Student: The target is glyoxalase from Amycolatopsis: MTILKTYARLWADDLDGTLPVLRELTGEEPHLRLAFERVELGAIGDFLVIAGPAAERAKYAHASATVLVDDLDEAEATLEASGATITTAKTAGPTGRFLYARHAGGAEAEYVEWTPDLVRRILG

The starting nanobody is: QVQLVESGGGLVQTGDSLRLSCAASGRTSDLYGLGWFRQAPGKERELVAAIMWISGRTYYADFAKGRFTISRDNAKNMLYLRMSSLKPEDTAVYYCAAGEIILNVYDESDYDYWGQGTQVTVSS

Backbone model:
């Protein structure tokens, strides 16, 4: 199991209000945009911006990071063996599969396995 | 399962304006971006304009800037393209398209759903 990329999560009212400063800071363009439920997600550099109405984006505020892995089953096994708690079981999403885990110290993160095509197109 | 149906094409004269409409139906809540592409005989299909579902941010091909306007009505699941100052070079089949995950708004491979196309012919 390899961590391919780690995103720091940011929460915002809208993506277009946040992306300009992130473009300036990172020197990059966004590499992923999608709608998920009632929020818009945008990835740029090592940031994942979760944008939408305050009540909707608050549903995601329990986790501070999104960790992209090449094998979610192996990541889950490692997390459980290390004493982390799976707080959201492996679930299908628009980019692949994801889960949430709370580490022994209380920090919570999302672990995501993208489809092979998406990994190739974005990270290849 | 999203269905897109274009309307509003036809024969017009150089300098005229025309409005294209696209009705979206089915599972439209998963859509991130919607757009208009065009294909002239013997040419590759190219983006005309795109609009993002939640934010309303718009993108235009260089040839469209200043002449074409994309807009949406999310309550009615409608996408529009107002074309003004039409030229013979704008003669093409115009397609409504939609995508769930957008990496590059100008890349037709990011759009999963396509309409049947509507012919626009601009005479001299």
């Amino acid at each position: 199991m390899t961590i391919l990329k780690t995103y720091a999560r940011l929460w915002a009212d809208d993506l277009d209000g946040t992306l300009p400063v992130l473009r300036e800071l990172t020197g990059e363009e966004p590499h992923l945009r999608l709608a998920f439920e009632r929020v818009e997600l945008g990835a740029i550099g090592d940031f994942l911006v979760i944008a939408g109405p305050a009540a909707e984006r608050a549903k995601y505020a329990h986790a501070s990071a999104t960790v992209l892995v090449d094998d979610l089953d192996e990541a889950e096994a490692t997390l459980e063996a290390s004493g982390a708690t799976i707080t959201t079981a492996k679930t299908a999403g628009p980019t692949g599969r994801f889960l949430y885990a709370r580490h022994a110290g209380g920090a919570e993160a999302e672990y995501v396995e993208w489809t092979p095509d998406l990994v190739r197109r974005i990270l290849g | 399962q999203v269905q897109l149906v274009e309307s509003g094409g036809g024969l017009v004269q150089t300098g005229d304006s025309l409005r294209l409409s696209c009705a979206a139906s089915g599972r439209t809540s998963d859509l991130y971006g919607l757009g208009w592409f065009r294909q002239a005989p013997g040419k590759e299909r190219e983006l005309v304009a795109a609009i993002m579902w939640i934010s309303g941010r718009t993108y235009y091909a260089d040839f469209a800037k200043g002449r074409f306007t994309i807009s949406r009505d999310n309550a009615k699941n409608m996408l529009y393209l107002r074309m003004s100052s039409l030229k013979p070079e704008d003669t093409a089949v115009y397609y409504c398209a939609a995508g769930e995950i957008i990496l590059n708004v100008y890349d037709e491979s990011d759009y999963d759903y396509w309409g049947q196309g509507t012919q626009v012919t601009v005479s001299s």

Tutor: Every structure and binding effect here is inferred by computation, not observed.

Student: Numbering each chain sequentially, does swapping the binder's I to L at both positions 54 and 102 raise, lower or preserve binding?

Tutor: It raises predicted binding greatly, giving our working design. The start has no reliable pose. Now L54 in CDR2 rests against target R38, V39 and E40, while L102 in CDR3 hydrogen-bonds backbone to backbone with target R33. Neither swap can be credited alone.

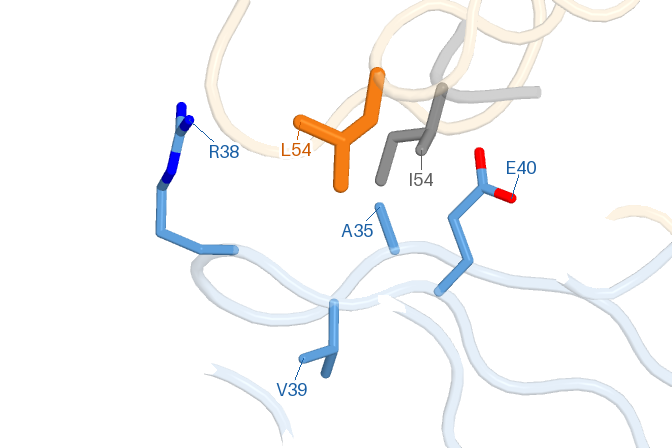
I to L at 54 beside target R38, V39 and E40, with the old side chain gray, the new orange and the target blue. Dashes in these pictures mark polar contacts in a single prediction; the text counts only contacts that most of the models share.

Student: Suppose we swap Y to M at 32 and S to K at 55. Is the binder poorer?

Tutor: No, it is predicted to be about as good, but differently posed. Y32 in CDR1 lies against target R33, L34, A35 and E40, and S55 hydrogen-bonds to E40. M32 instead meets target G96 and R97, while K55 reaches M1, D70 and D71 and forms a salt bridge with E74. The working design stays.

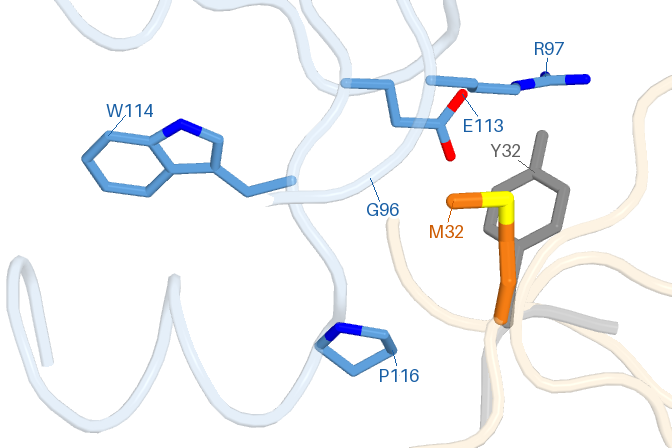
Y to M at 32 near target G96 and R97, with the old binder overlaid on the new pose.

Student: Is binding gained or reduced with L to G at 54 and L to N at 102?

Tutor: Sharply reduced in the prediction, with no dependable pose. Glycine removes the side chain covering target R38 to E40, and asparagine puts a polar group beside the backbone bond to R33. Either could be responsible.

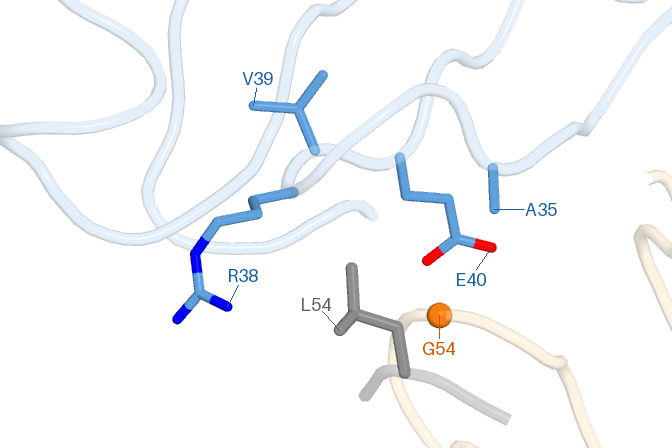
L to G at 54 beside target R38, V39 and E40.

Student: Do L to Y at 102 and D to L at 110 raise, lower or preserve binding?

Tutor: They lower predicted binding greatly, leaving the pose uncertain. Leucine cannot replace the salt bridge from D110 in CDR3 to target R121, and tyrosine may fit poorly near R33.

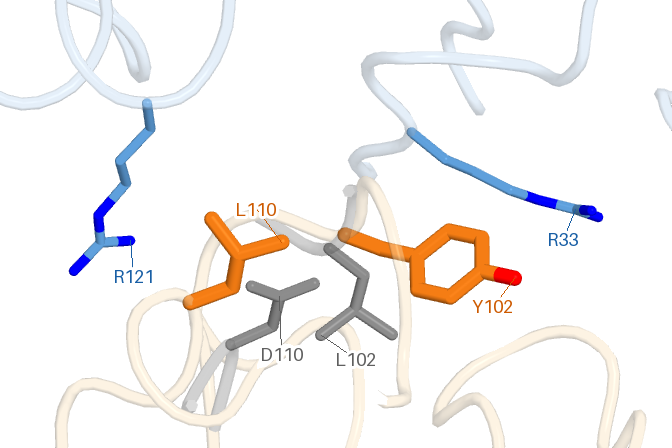
L to Y at 102 and D to L at 110, with target R33 and R121.

Student: Would S to T at 55 and L to H at 102 make a poorer binder?

Tutor: Yes, far poorer, as modelled. H102 keeps the backbone bond to target R33, but T55 only grazes target E40, losing serine's hydrogen bonds. Binder V105 also leaves R33. A new bond from binder Y32 to E40 evidently does not compensate.

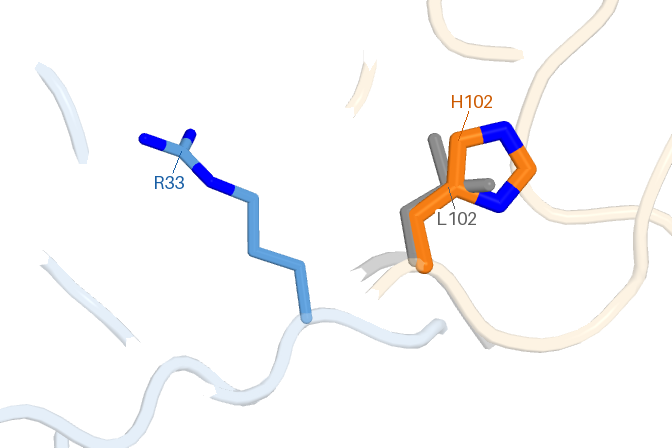
L to H at 102 beside target R33.

Student: Is binding gained or reduced with Y to E at 32 and R to H at 57?

Tutor: Heavily reduced, by prediction, and no clear pose emerges. An acid replaces the ring beside target E40, possibly repelling it, while CDR2 gives up the salt bridge from R57 to target D16.

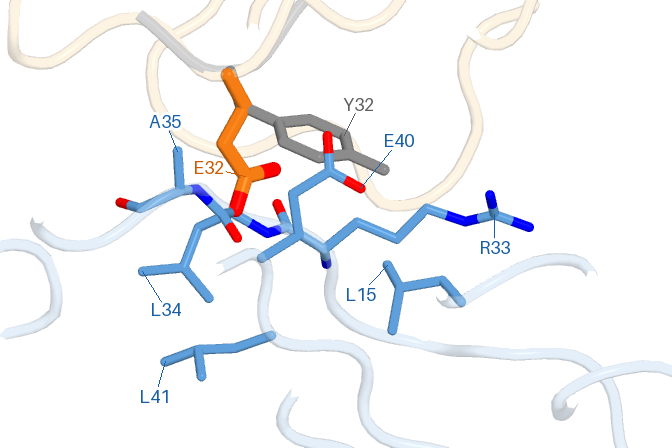
Y to E at 32 near target R33, L34, A35 and E40, overlaid on the earlier pose.

Student: What does Y to Q at 32 alone do to binding?

Tutor: It lowers predicted binding greatly, again without a trustworthy pose. Glutamine is neutral, so charge repulsion cannot explain this. The broad ring lying across target R33 to A35 probably matters in this pose.

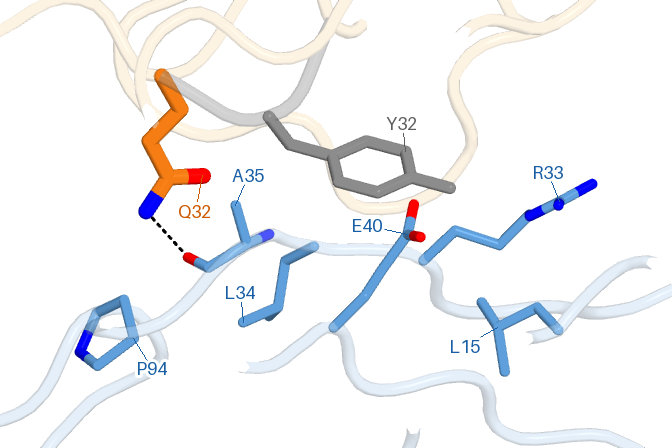
Y to Q at 32 near target R33, L34, A35 and E40.

Student: Suppose we swap R to N at 57. Is the binder poorer?

Tutor: No, it is predicted to be far better, and becomes the working design. Arginine forms a salt bridge with target D16; asparagine stays against D16 and hydrogen-bonds to both it and D14. A short, well-placed amide seems to suit these acids better than a long, flexible cation.

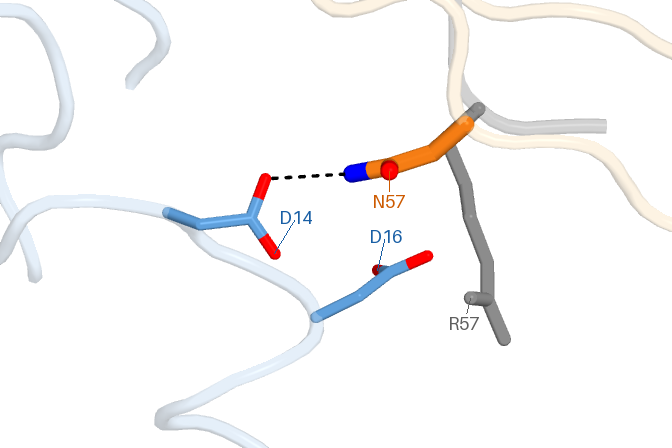
R to N at 57 beside target D14 and D16.

Student: Is binding gained or reduced with Y to P at 59 and L to P at 102?

Tutor: Greatly reduced in the model, with no credible pose. CDR2 loses the hydrogen bonds from Y59 to target D16 and R33. Proline also constrains the backbone and lacks an amide hydrogen, which could disrupt the pairing of 102 with R33.

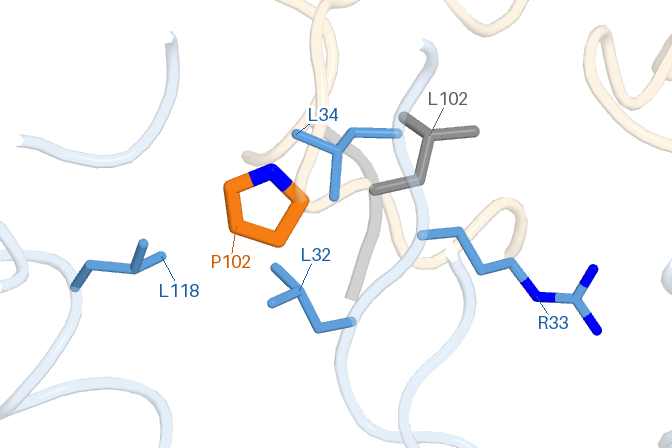
L to P at 102 near target L32, R33 and L34, overlaid on the earlier pose.

Student: Does L to Y at 103 raise, lower or preserve binding?

Tutor: It lowers predicted binding. L103 in CDR3 nestles against target H31, R121 and I122. Tyrosine trades H31 for L32 and L118, while binder I101 loses target T95. The larger ring may displace the loop, so we keep leucine.

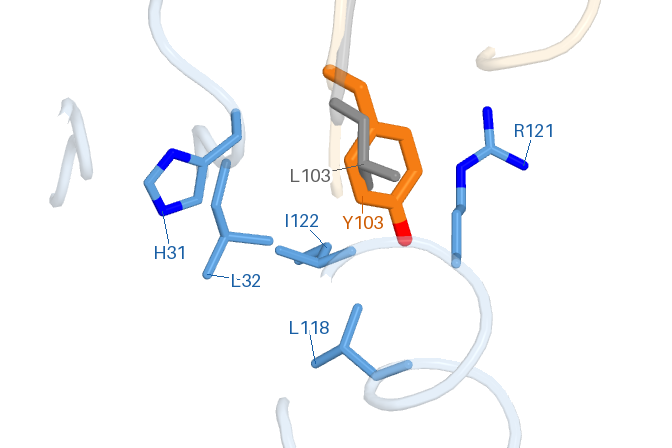
L to Y at 103 among target H31, L32, L118, R121 and I122.

Student: Would Y to L at 32 and N to D at 57 make a poorer binder?

Tutor: Yes, the prediction is far poorer, with no settled pose. Leucine lacks the ring and hydroxyl of Y32, which now also hydrogen-bonds to target R33. Aspartate brings negative charge toward target D14 and D16. Both plausibly hurt.

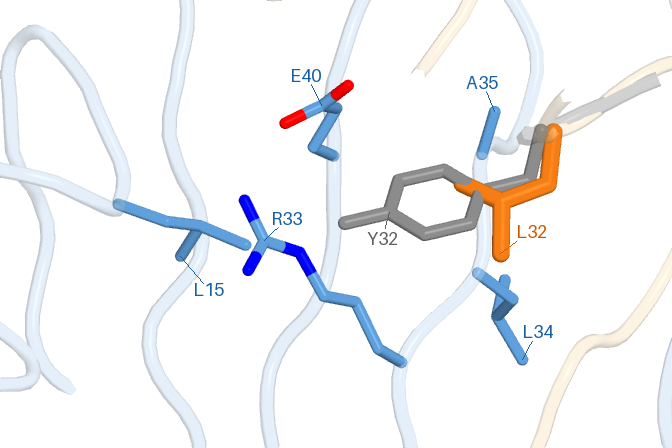
Y to L at 32 near target R33, L34, A35 and E40.

Student: Is binding gained or reduced with L to V at 102?

Tutor: Predicted binding drops steeply, and the pose becomes unreliable. Leucine's backbone bond to target R33 does not explain this, since valine could make it too. Like the starting isoleucine, valine branches next to the backbone, which might disturb the loop's shape.

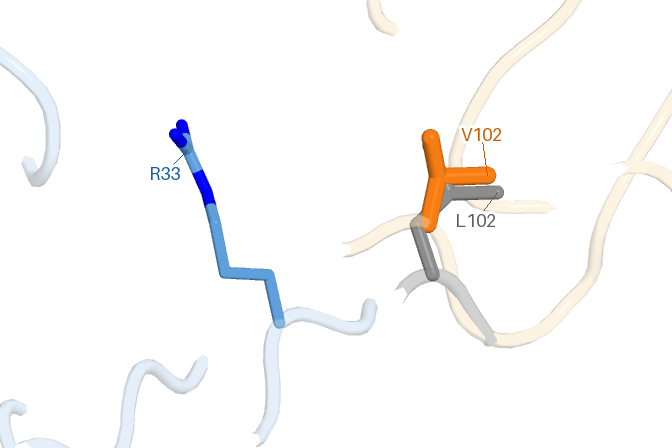
L to V at 102 beside target R33.

Student: Do Y to E at 32 and L to V at 54 raise, lower or preserve binding?

Tutor: They lower it greatly in the prediction, leaving no convincing pose. Glutamate again replaces the ring near target E40, and the shorter valine may not reach across R38 to E40. Their effects cannot be separated.

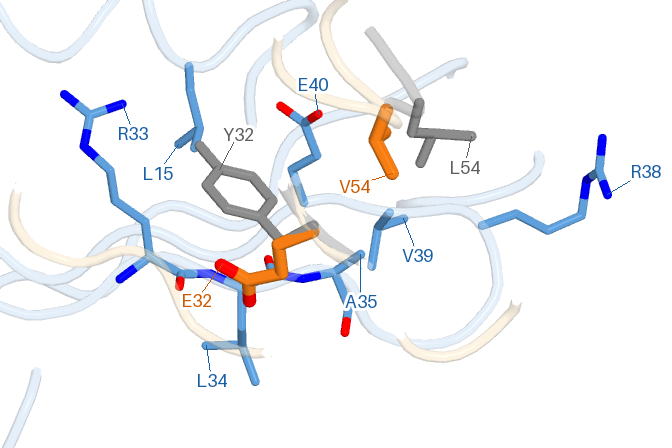
Y to E at 32 and L to V at 54 near target R33 to A35 and R38 to E40, overlaid on the earlier pose.

Student: Suppose we swap N to S at 57. Is the binder poorer?

Tutor: Yes, it is predicted to be poorer. Serine still hydrogen-bonds to target D16 but loses D14, probably because it is too short to span both.

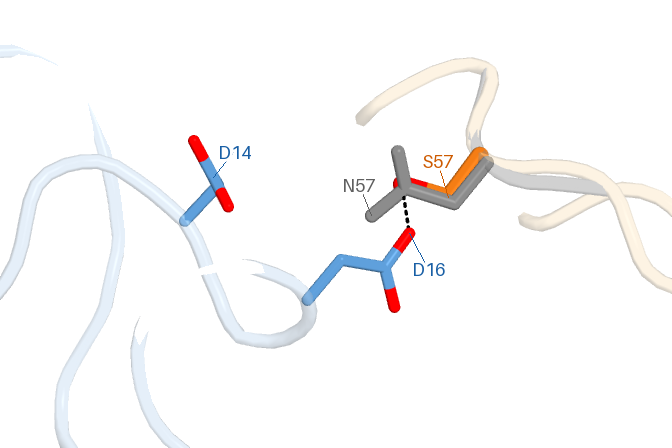
N to S at 57 beside target D14 and D16.

Student: Is binding gained or reduced with L to W at 31?

Tutor: Reduced, as computed. Both side chains at this CDR1 position merely brush target A35, so the contacts offer no explanation.

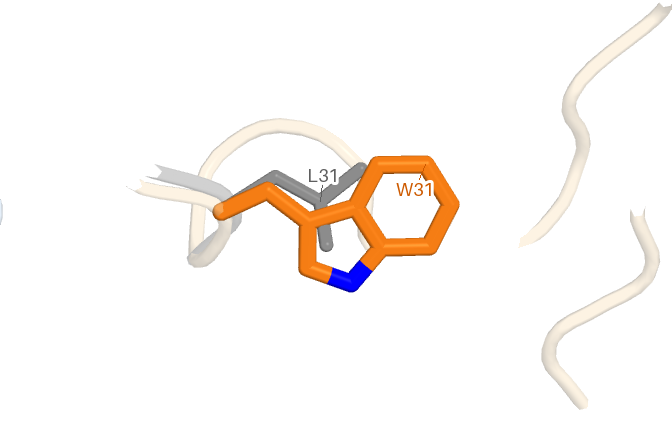
L to W at 31, with no target residue close enough to draw.

Student: What do N to S at 57 and L to Y at 103 do together?

Tutor: They lower predicted binding greatly. S57 again loses target D14. Y103 keeps its hold on target H31, R121 and I122 and adds L32 and L118, but binder I101 again loses T95. The separate penalties appear to accumulate.

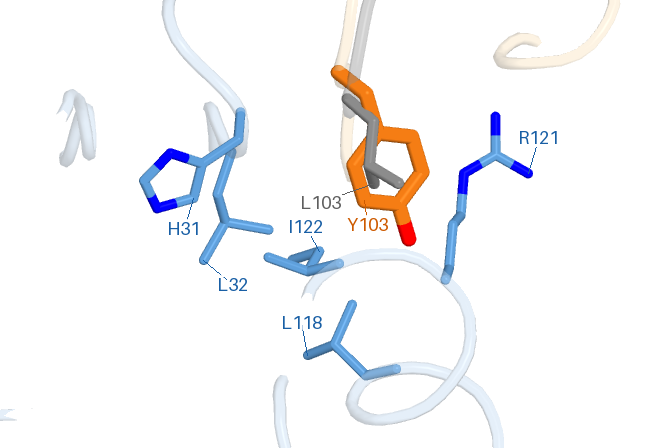
L to Y at 103 among target H31, L32, L118, R121 and I122.

Student: Would M to T at 52 and W to R at 53 make a poorer binder?

Tutor: No, a better one by prediction, and we keep both CDR2 swaps. Threonine, like methionine, only skims target E40. W53 has no stable contact, whereas R53 lightly touches target A35 and E37, and binder Y59 now settles against D16. Positive charge near E37 may help, but these faint contacts leave the cause uncertain.

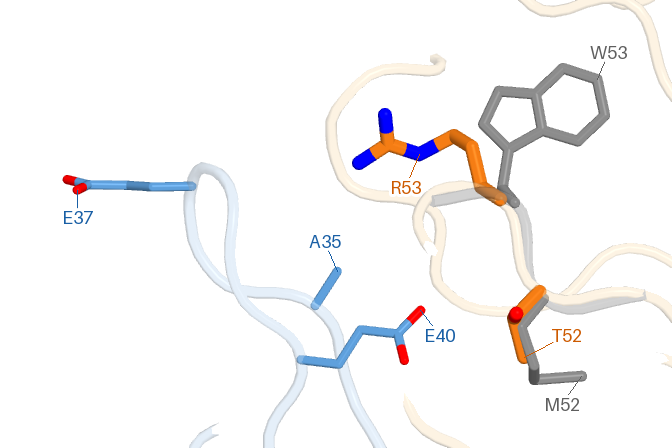
M to T at 52 and W to R at 53 near target A35, E37 and E40.

Student: Which design is best overall?

Tutor: The one from that step, carrying T52, R53, L54, N57 and L102. It has a confident modelled interface and is predicted to bind far better than the start: QVQLVESGGGLVQTGDSLRLSCAASGRTSDLYGLGWFRQAPGKERELVAAITRLSGNTYYADFAKGRFTISRDNAKNMLYLRMSSLKPEDTAVYYCAAGEILLNVYDESDYDYWGQGTQVTVSS

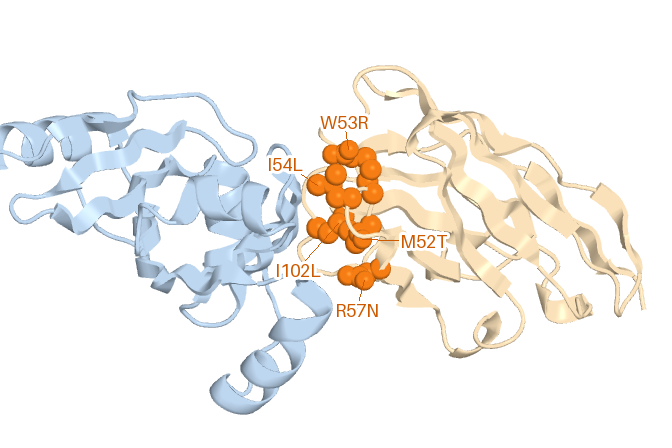
The final complex, with the target pale blue, the binder pale orange and side chains changed from the start as orange spheres.

Student: What does this target want from a binder?

Tutor: The predictions favor covering the target's R33 and E40 strands with an aromatic Y32, a leucine at 54 and a small hydrogen-bonding S55. At target D14 and D16, they favor an amide at 57 over arginine or serine, with Y59 linking D16 to R33. T52 and R53 help as a pair.

In CDR3, they favor leucine at 102, its backbone paired with R33, and aliphatic neighbors: I101 against target T95 and L118, L103 against H31, R121 and I122, and V105 against R33. An acidic D110 meets target R121. Support for binder positions 54, 55, 59 and 110 comes from contacts and combined swaps, and for 101 and 105 from contacts alone.

They disfavor losing the ring at 32 in this pose, replacing leucine at 102 even with valine, adding bulky aromatics at 31 or 103, and probably placing acids opposite the target's acids.